# Substitutions in a minibinder against a PilT domain protein

Target, a PilT domain protein from Granulicella tundricola: MDLLLDSHPMLWSMYEPERLSPSVASLIFDRTNRLFASLGSIMDISHKAAFHKLPLVGSNVYKLLEQLRKYDCTILPITQPDVLAATALPLIHGDPFDRLYIAQAQRHRLTILTKDEHMKKYDVQTIW

Starting binder, three helices and 63 residues: MLSLKEQKKVLKEFFKIAKKEDPEYAKVADKVIKKFEKIDDKNDDDAFVKLLDAYIEVVEENK

Computed backbone of the complex, before any changes:
């Protein structure tokens, strides 16, 4: 299964794995699944951490990058087609990074691993 | 992988859009765009780190 990690499961898998349900944890740690993360997610995490909206264990987003690489997680750059597709999506979700994730998932045929119910309103597969 | 030059261009465009759509990102978007312009892009070494450094610096300065 090709999984795009939302910000929360990305952080929880690295720092607070007890917050993952058993089914979500099994998806992340199953080596037969391919894990993807967006550069946009990492920037969004950095933004939220700076404004004290997200607790980060270890205080450094660079440790997050290192951990993602250790788990063979592919970090997707943001491409011009991704931005164009994101701007065409409905403004159901106010966070521009979330529409970017959805556009990347659609373009790369990824299932988004997310708890966010607003993402289910878009034409994208989600799992939690 | 996209070159760092291409990633800078695309991200600047993304933050111009985010500026218009979300007041929280409007606070930092112009400064982020200016910071991205200054990134040395003569090679693609550590492109993600260079982009994240620039973004984090702006966000930390404006929290």
């Amino acid at each position: 299964m090709d999984l795009l990690l939302d910000s929360h499961p990305m952080l929880w898998s690295m720092y607070e794995p007890e917050r993952l349900s058993p089914s979500v944890a099994s998806l992340i740690f199953d080596r037969t699944n391919r894990l993807f993360a967006s550069l946009g997610s990492i920037m969004d995490i950095s933004h939220k951490a700076a404004f004290h909206k997200l607790p980060l264990v270890g205080s450094n987003v660079y440790k997050l990058l290192e951990q993602l690489r250790k788990y063979d997680c592919t970090i997707l750059p943001i491409t011009q087609p991704d931005v164009l597709a994101a701007t065409a999506l409905p403004l159901i979700h106010g966070d521009p990074f979330d529409r970017l994730y959805i556009a990347q998932a659609q373009r790369h045929r990824l299932t988004i691993l997310t708890k966010d119910e607003h993402m289910k309103k878009y034409d994208v597969q989600t799992i939690w | 992988m996209l070159s760092l030059k291409e990633q800078k261009k695309v991200l600047k465009e993304f933050f111009k859009i985010a500026k218009k759509e979300d007041p929280e990102y409007a606070k930092v978007a112009d400064k982020v765009i200016k910071k991205f312009e200054k990134i040395d892009d003569k090679n693609d070494d550590d492109a993600f780190v260079k982009l994240l450094d620039a973004y984090i610096e702006v966000v930390e300065e404006n929290k």

The target site combines a hydrophobic patch (L39, I42, M43, Y62, L65), a stretch from I75 to Q80, and a surface around P96 and F97, with H47, D95 and R99 among its polar residues. All structures and outcomes here come from a structural model and remain unverified by measurement.

## 1. L11→A

Binder L11, in helix 1, packs against target M43 and I78. Computed against the starting design, L11→A is flat for binding and is not kept. Alanine makes no steady contact, so the leucine's packing appears dispensable here.

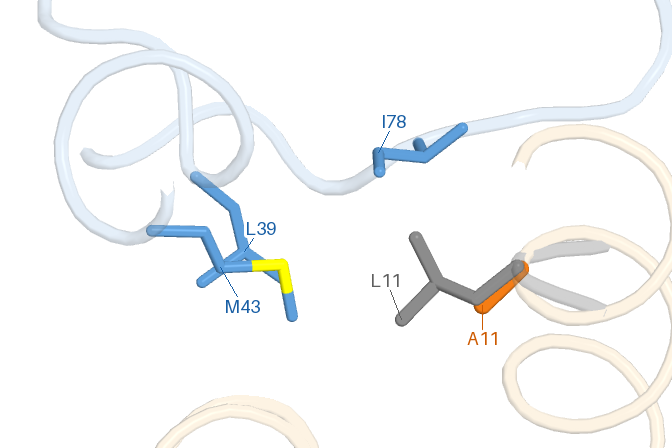
L11→A near target L39, M43 and I78, with the old side chain gray, the new one orange and target residues blue. Throughout, dashed lines are the polar contacts of just the one model drawn; the text follows the consensus of the predictions, so the two can differ.

## 2. D53→N and Y55→F

In helix 3, binder D53 hydrogen-bonds to target Y62, while Y55 packs on M43 and H47 and hydrogen-bonds to H47. The variant's predicted hold is neither firmer nor looser, and the lead stands. N53 keeps its hydrogen bond and F55 keeps the packing, suggesting that neither the charge nor the hydroxyl is essential.

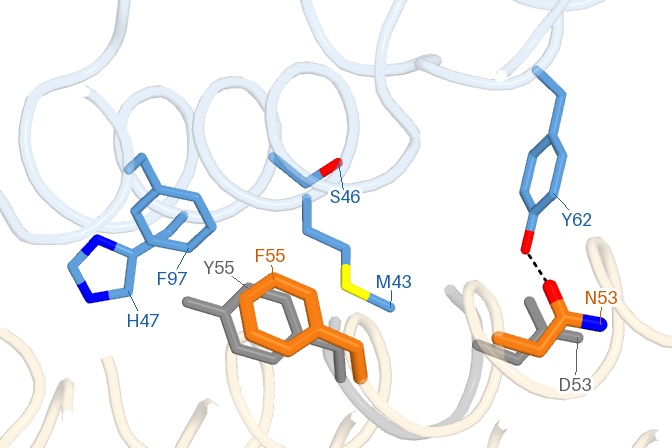
D53→N and Y55→F beside target M43, H47 and Y62.

## 3. F14→N and F36→D

Binder F14, in helix 1, sits against target V83, P96, F97 and L100; F36, in helix 2, grazes M43. With both replaced, the binder is predicted to bind far more loosely, and the pair is dropped. The model finds no reliable placement. Losing F14's hydrophobic packing or disturbing the binder's core at F36 could each be responsible.

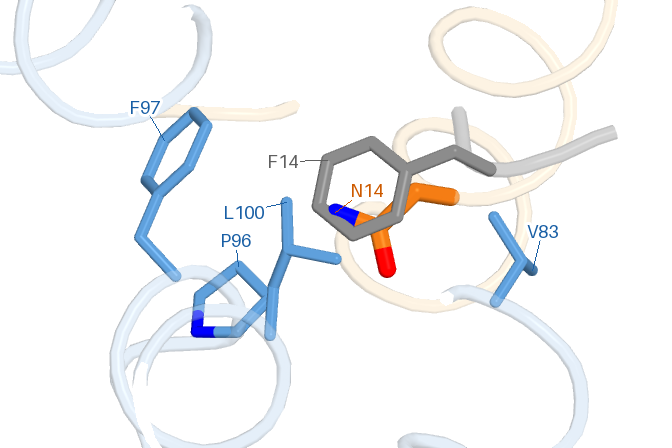
F14→N against target V83, P96, F97 and L100.

## 4. L51→R

Binder L51, in helix 3, only brushes target L39 and M43. Computed against the current lead, L51→R is strongly negative for binding and is discarded. No dependable complex emerges, probably because a long, charged side chain suits these hydrophobic surroundings poorly.

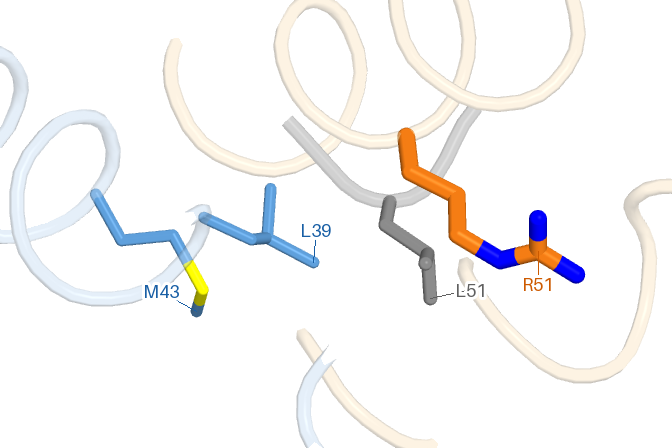
L51→R near target L39 and M43.

## 5. L2→F and L51→V

Binder L2, in the N-terminal loop, rests on target T79, and L51 lies at the edge of L39 and M43. The predicted hold is about equal, so the lead stays. F2 packs on P77 instead, while V51 keeps the same faint contacts. Position 51 seems to tolerate a smaller side chain that is still nonpolar.

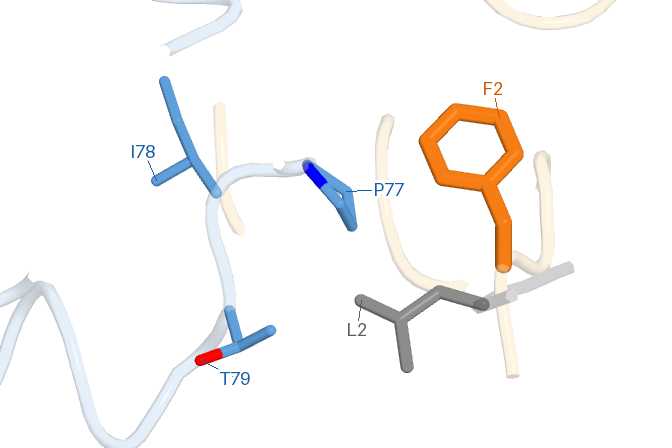
L2→F beside target P77, I78 and T79.

## 6. F48→N

Binder F48, in helix 3, packs on target L39, I75 and P77. With asparagine there, the binder is expected to bind more tightly, and this candidate becomes the current lead. N48 only skims L39 and I75, while binder K27 gains contact with target F51. The contacts do not clearly explain the gain; removing the bulky ring may let the helices seat better.

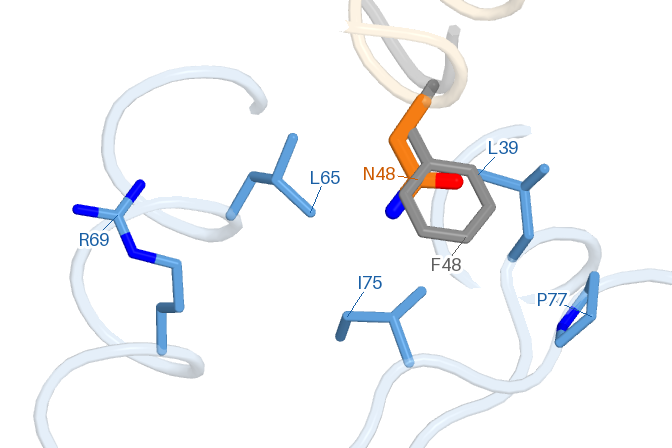
F48→N near target L39, I75 and P77.

## 7. L11→Y and I56→M

Binder L11 touches target M43 and I78; I56, in helix 3, touches S46 and Y62. Computed against the current lead, the pair is negative for binding and is left behind. Y11 adds L39 and a hydrogen bond to the I78 backbone, while M56 trades S46 for V61. Either may fit awkwardly despite the added contacts.

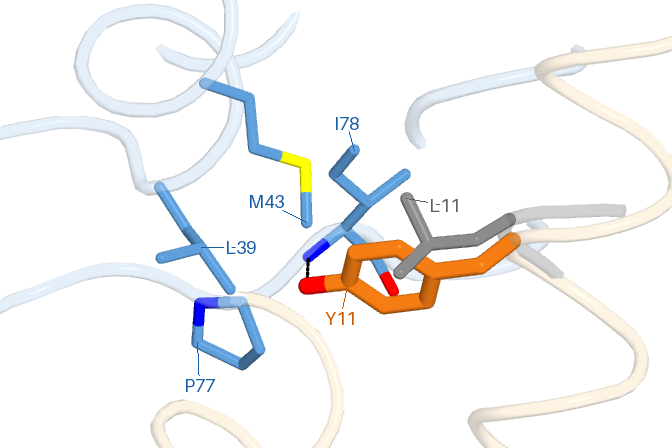
L11→Y among target L39, M43, P77 and I78.

## 8. E13→K

In the current lead, binder E13 on helix 1 lightly touches target Q80 and V83. The variant's modelled hold is unchanged, as is the lead. K13 merely grazes Q80 and L84, so this position is probably too peripheral for its charge to matter.

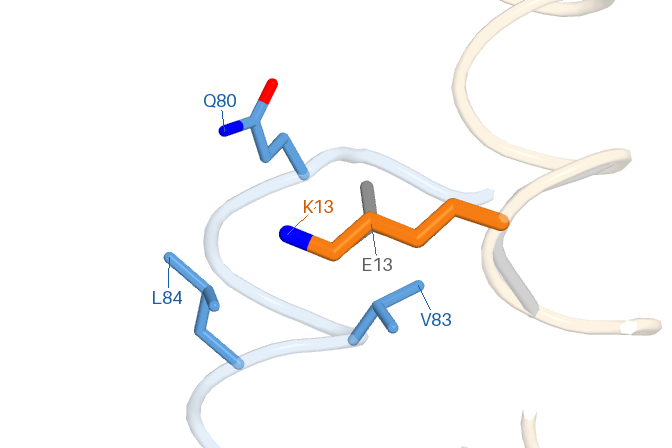
E13→K near target Q80, V83 and L84.

## 9. Y25→K and Y55→L

Binder Y25, in helix 2, hydrogen-bonds to target D44 and packs on H47, P96 and F97; Y55 contacts M43 and H47. With both changed, predicted binding is far looser, and neither is kept. The binder has no convincing docked position. Both rings around H47 are gone, a plausible cause, but their separate effects are unknown.

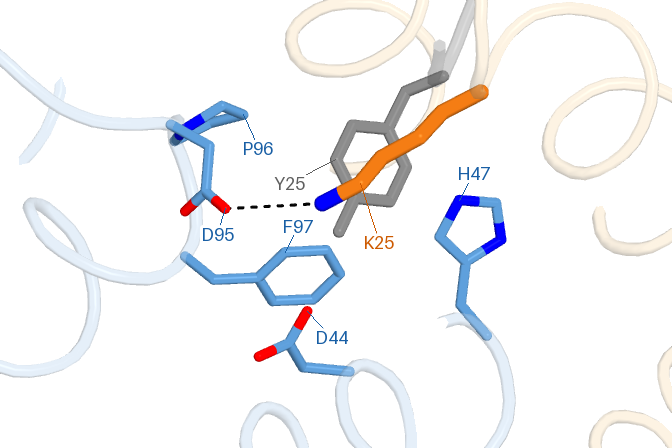
Y25→K near target D44, H47, P96 and F97.

## 10. L2→P and V49→L

Binder L2 lies on target T79, and V49, in helix 3, scarcely reaches Y62 and L65. Computed against the current lead, the pair is positive for binding, and both carry forward. P2 packs on P77 and T79, binder M1 also meets P77, and the longer L49 packs on Y62. Improved nonpolar fit at either end could account for the gain.

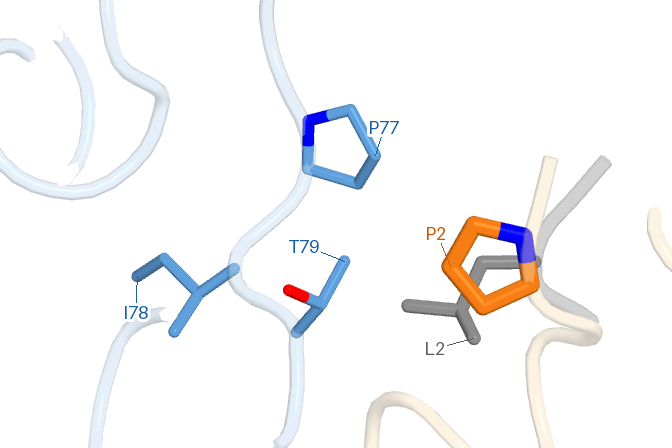
L2→P beside target P77, I78 and T79.

## 11. E24→D and Y55→H

Binder E24, in helix 2, hydrogen-bonds to target H47 and H52; Y55 packs on M43 and hydrogen-bonds to H47. The predicted hold is no firmer or looser, and the lead remains. D24 bonds to H47 through backbone and forms a salt bridge with K53, while H55 bonds to S46. Binder Y25 loses its bond to D44, so gains and losses may cancel.

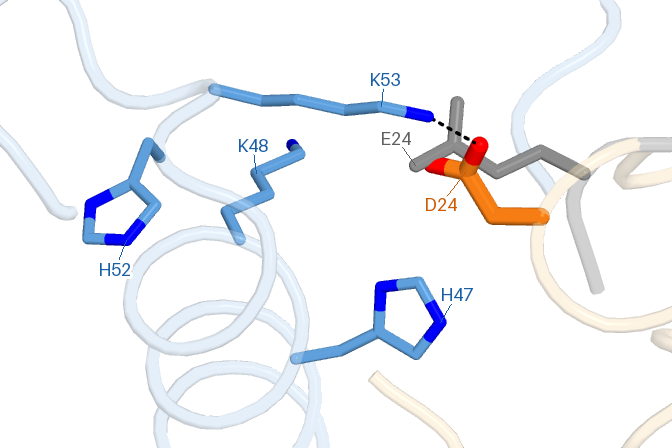
E24→D near target H47, H52 and K53.

## 12. K9→E and D53→E

Binder K9, in helix 1, has no steady target contact; D53 packs on and hydrogen-bonds to target Y62. The variant is predicted to bind as before and is not retained. E9 makes no lasting contact either, and E53 preserves both interactions, suggesting that Y62 accepts several polar partners.

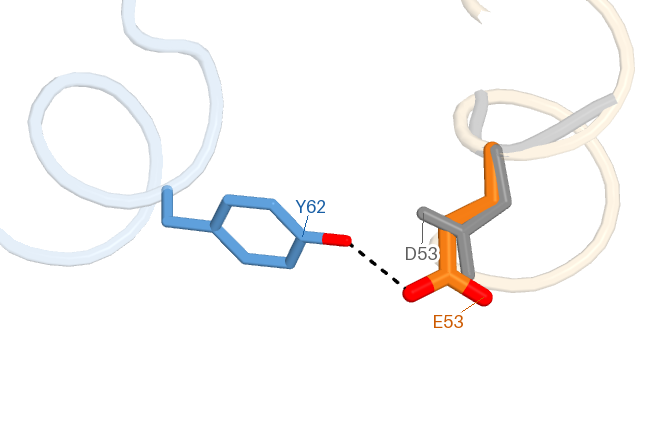
D53→E beside target Y62.

## 13. E21→Q and D22→L

Binder E21, ending helix 1, touches target L91 and forms a salt bridge with R99. Loop residue D22 packs on P96, close to the like-charged D95. Computed against the current lead, the pair is negative for binding and is set aside. Q21 keeps only a hydrogen bond to R99, L22 packs on G94, D95 and P96, and binder E24 loses H47. The missing salt bridge, an altered loop, or both may outweigh any relief of repulsion.

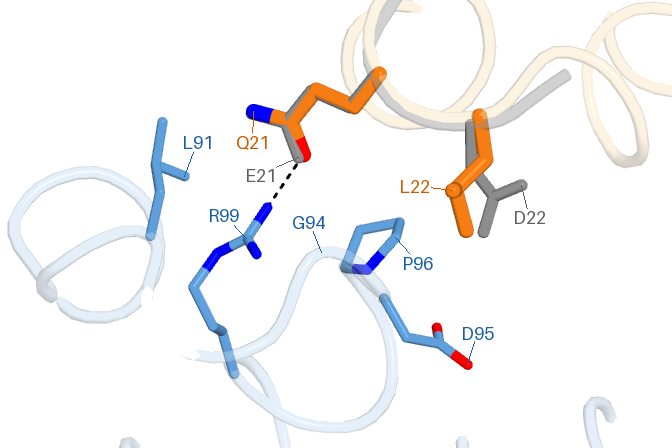
E21→Q and D22→L near target D95, P96 and R99.

## 14. K9→E and Y55→H

Binder K9 makes no regular contact, while Y55 engages target M43 and H47. The variant's predicted hold is firmer, making it the current lead. H55 retains M43 and hydrogen-bonds to S46, binder F36 and V59 gain packing on M43 and A50, and E9 stays uninvolved. The smaller ring may allow closer seating, but each substitution appeared earlier in a neutral pair, so neither earns sole credit.

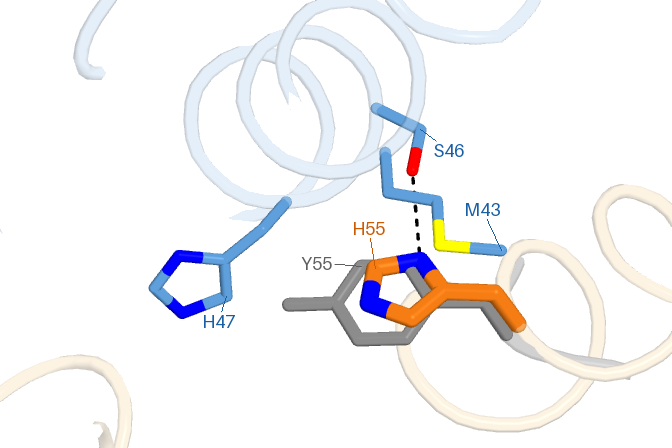
Y55→H among target M43, S46 and H47.

## 15. L11→A and D22→S

Binder L11 contacts target M43 and I78; D22 lies on P96 near D95. With both replaced, modelled binding is about as before, and the lead holds. A11 loses its contacts, while S22 keeps P96 without the charge. Binder F14 reaches I78 and Y25 regains its bond to D44, perhaps compensating.

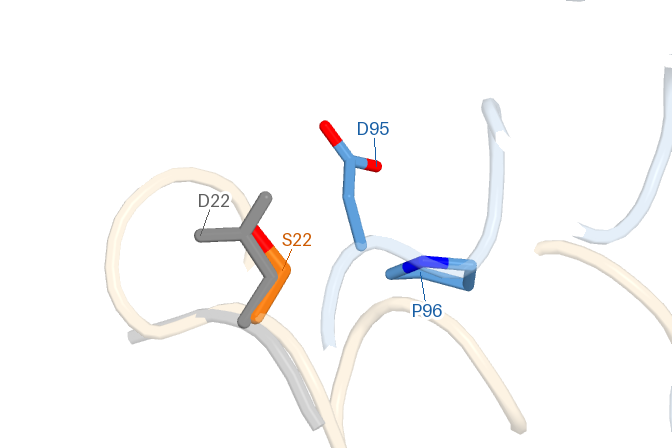
D22→S beside target D95 and P96.

## 16. D22→S

Binder D22, next to target D95 and P96, now changes alone. Computed against the current lead, this is negative for binding and is not kept. S22 still packs on P96, so the contacts leave the loss unexplained. Aspartate may help shape the loop, though any such benefit depends on context, since the same substitution was tolerated alongside L11→A.

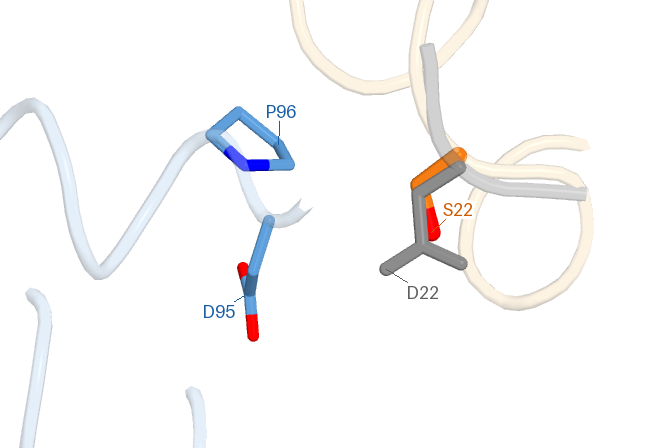
D22→S on its own, near target D95 and P96.

## 17. V10→G

Binder V10, in helix 1, packs on target I78, T79 and Q80. The variant's predicted hold is looser, and valine stays. G10 hardly touches that stretch, and binder H55 loses its bond to S46. Glycine likely costs both packing and helix stability.

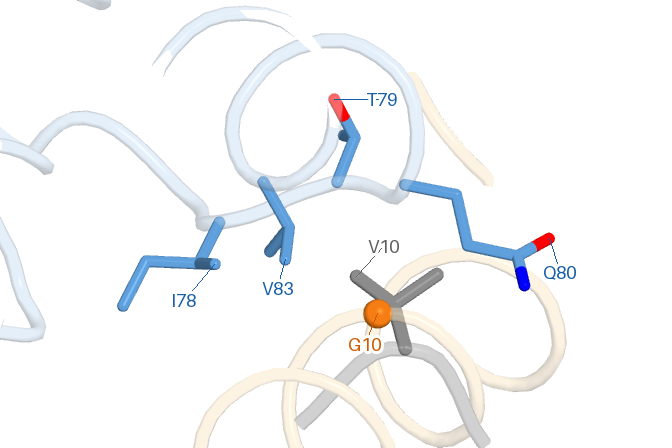
V10→G near target I78, T79, Q80 and V83.

## What the target wants

The best design is candidate 14, carrying L2→P, K9→E, F48→N, V49→L and Y55→H. Its predicted binding is far better than the start's, with a confidently modelled interface.

Final binder: MPSLKEQKEVLKEFFKIAKKEDPEYAKVADKVIKKFEKIDDKNDDDANLKLLDAHIEVVEENK

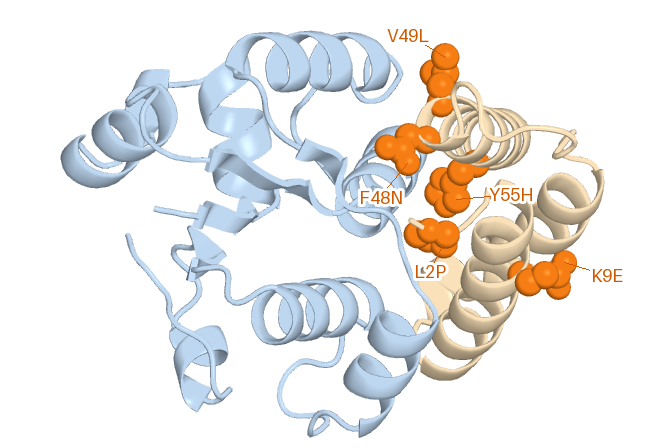
The final complex, with the target pale blue, the binder pale orange and substituted side chains as orange spheres.

The predictions favor a largely nonpolar binder face: V10 on target I78–Q80, F14 against V83, P96, F97 and L100, Y25 on H47 and F97, and L52 on I42, M43 and L65. The evidence for F14 and Y25 comes from paired changes, and L52 was never varied.

They also favor the small, polar N48 over phenylalanine, and, as pairs, P2 with L49 and E9 with H55. Around the edge, the favored arrangement keeps binder E21 opposite target R99, aspartate at 22, and a hydrogen-bonding side chain at 53 for target Y62. Binder position 13 tolerates either charge, and 11 tolerates alanine.

The predictions argue against arginine at 51, glycine at 10, enlarging 11 and 56 together, and removing the rings at 14 and 36 or at 25 and 55. Adding contacts or removing a like charge does not by itself ensure better predicted binding.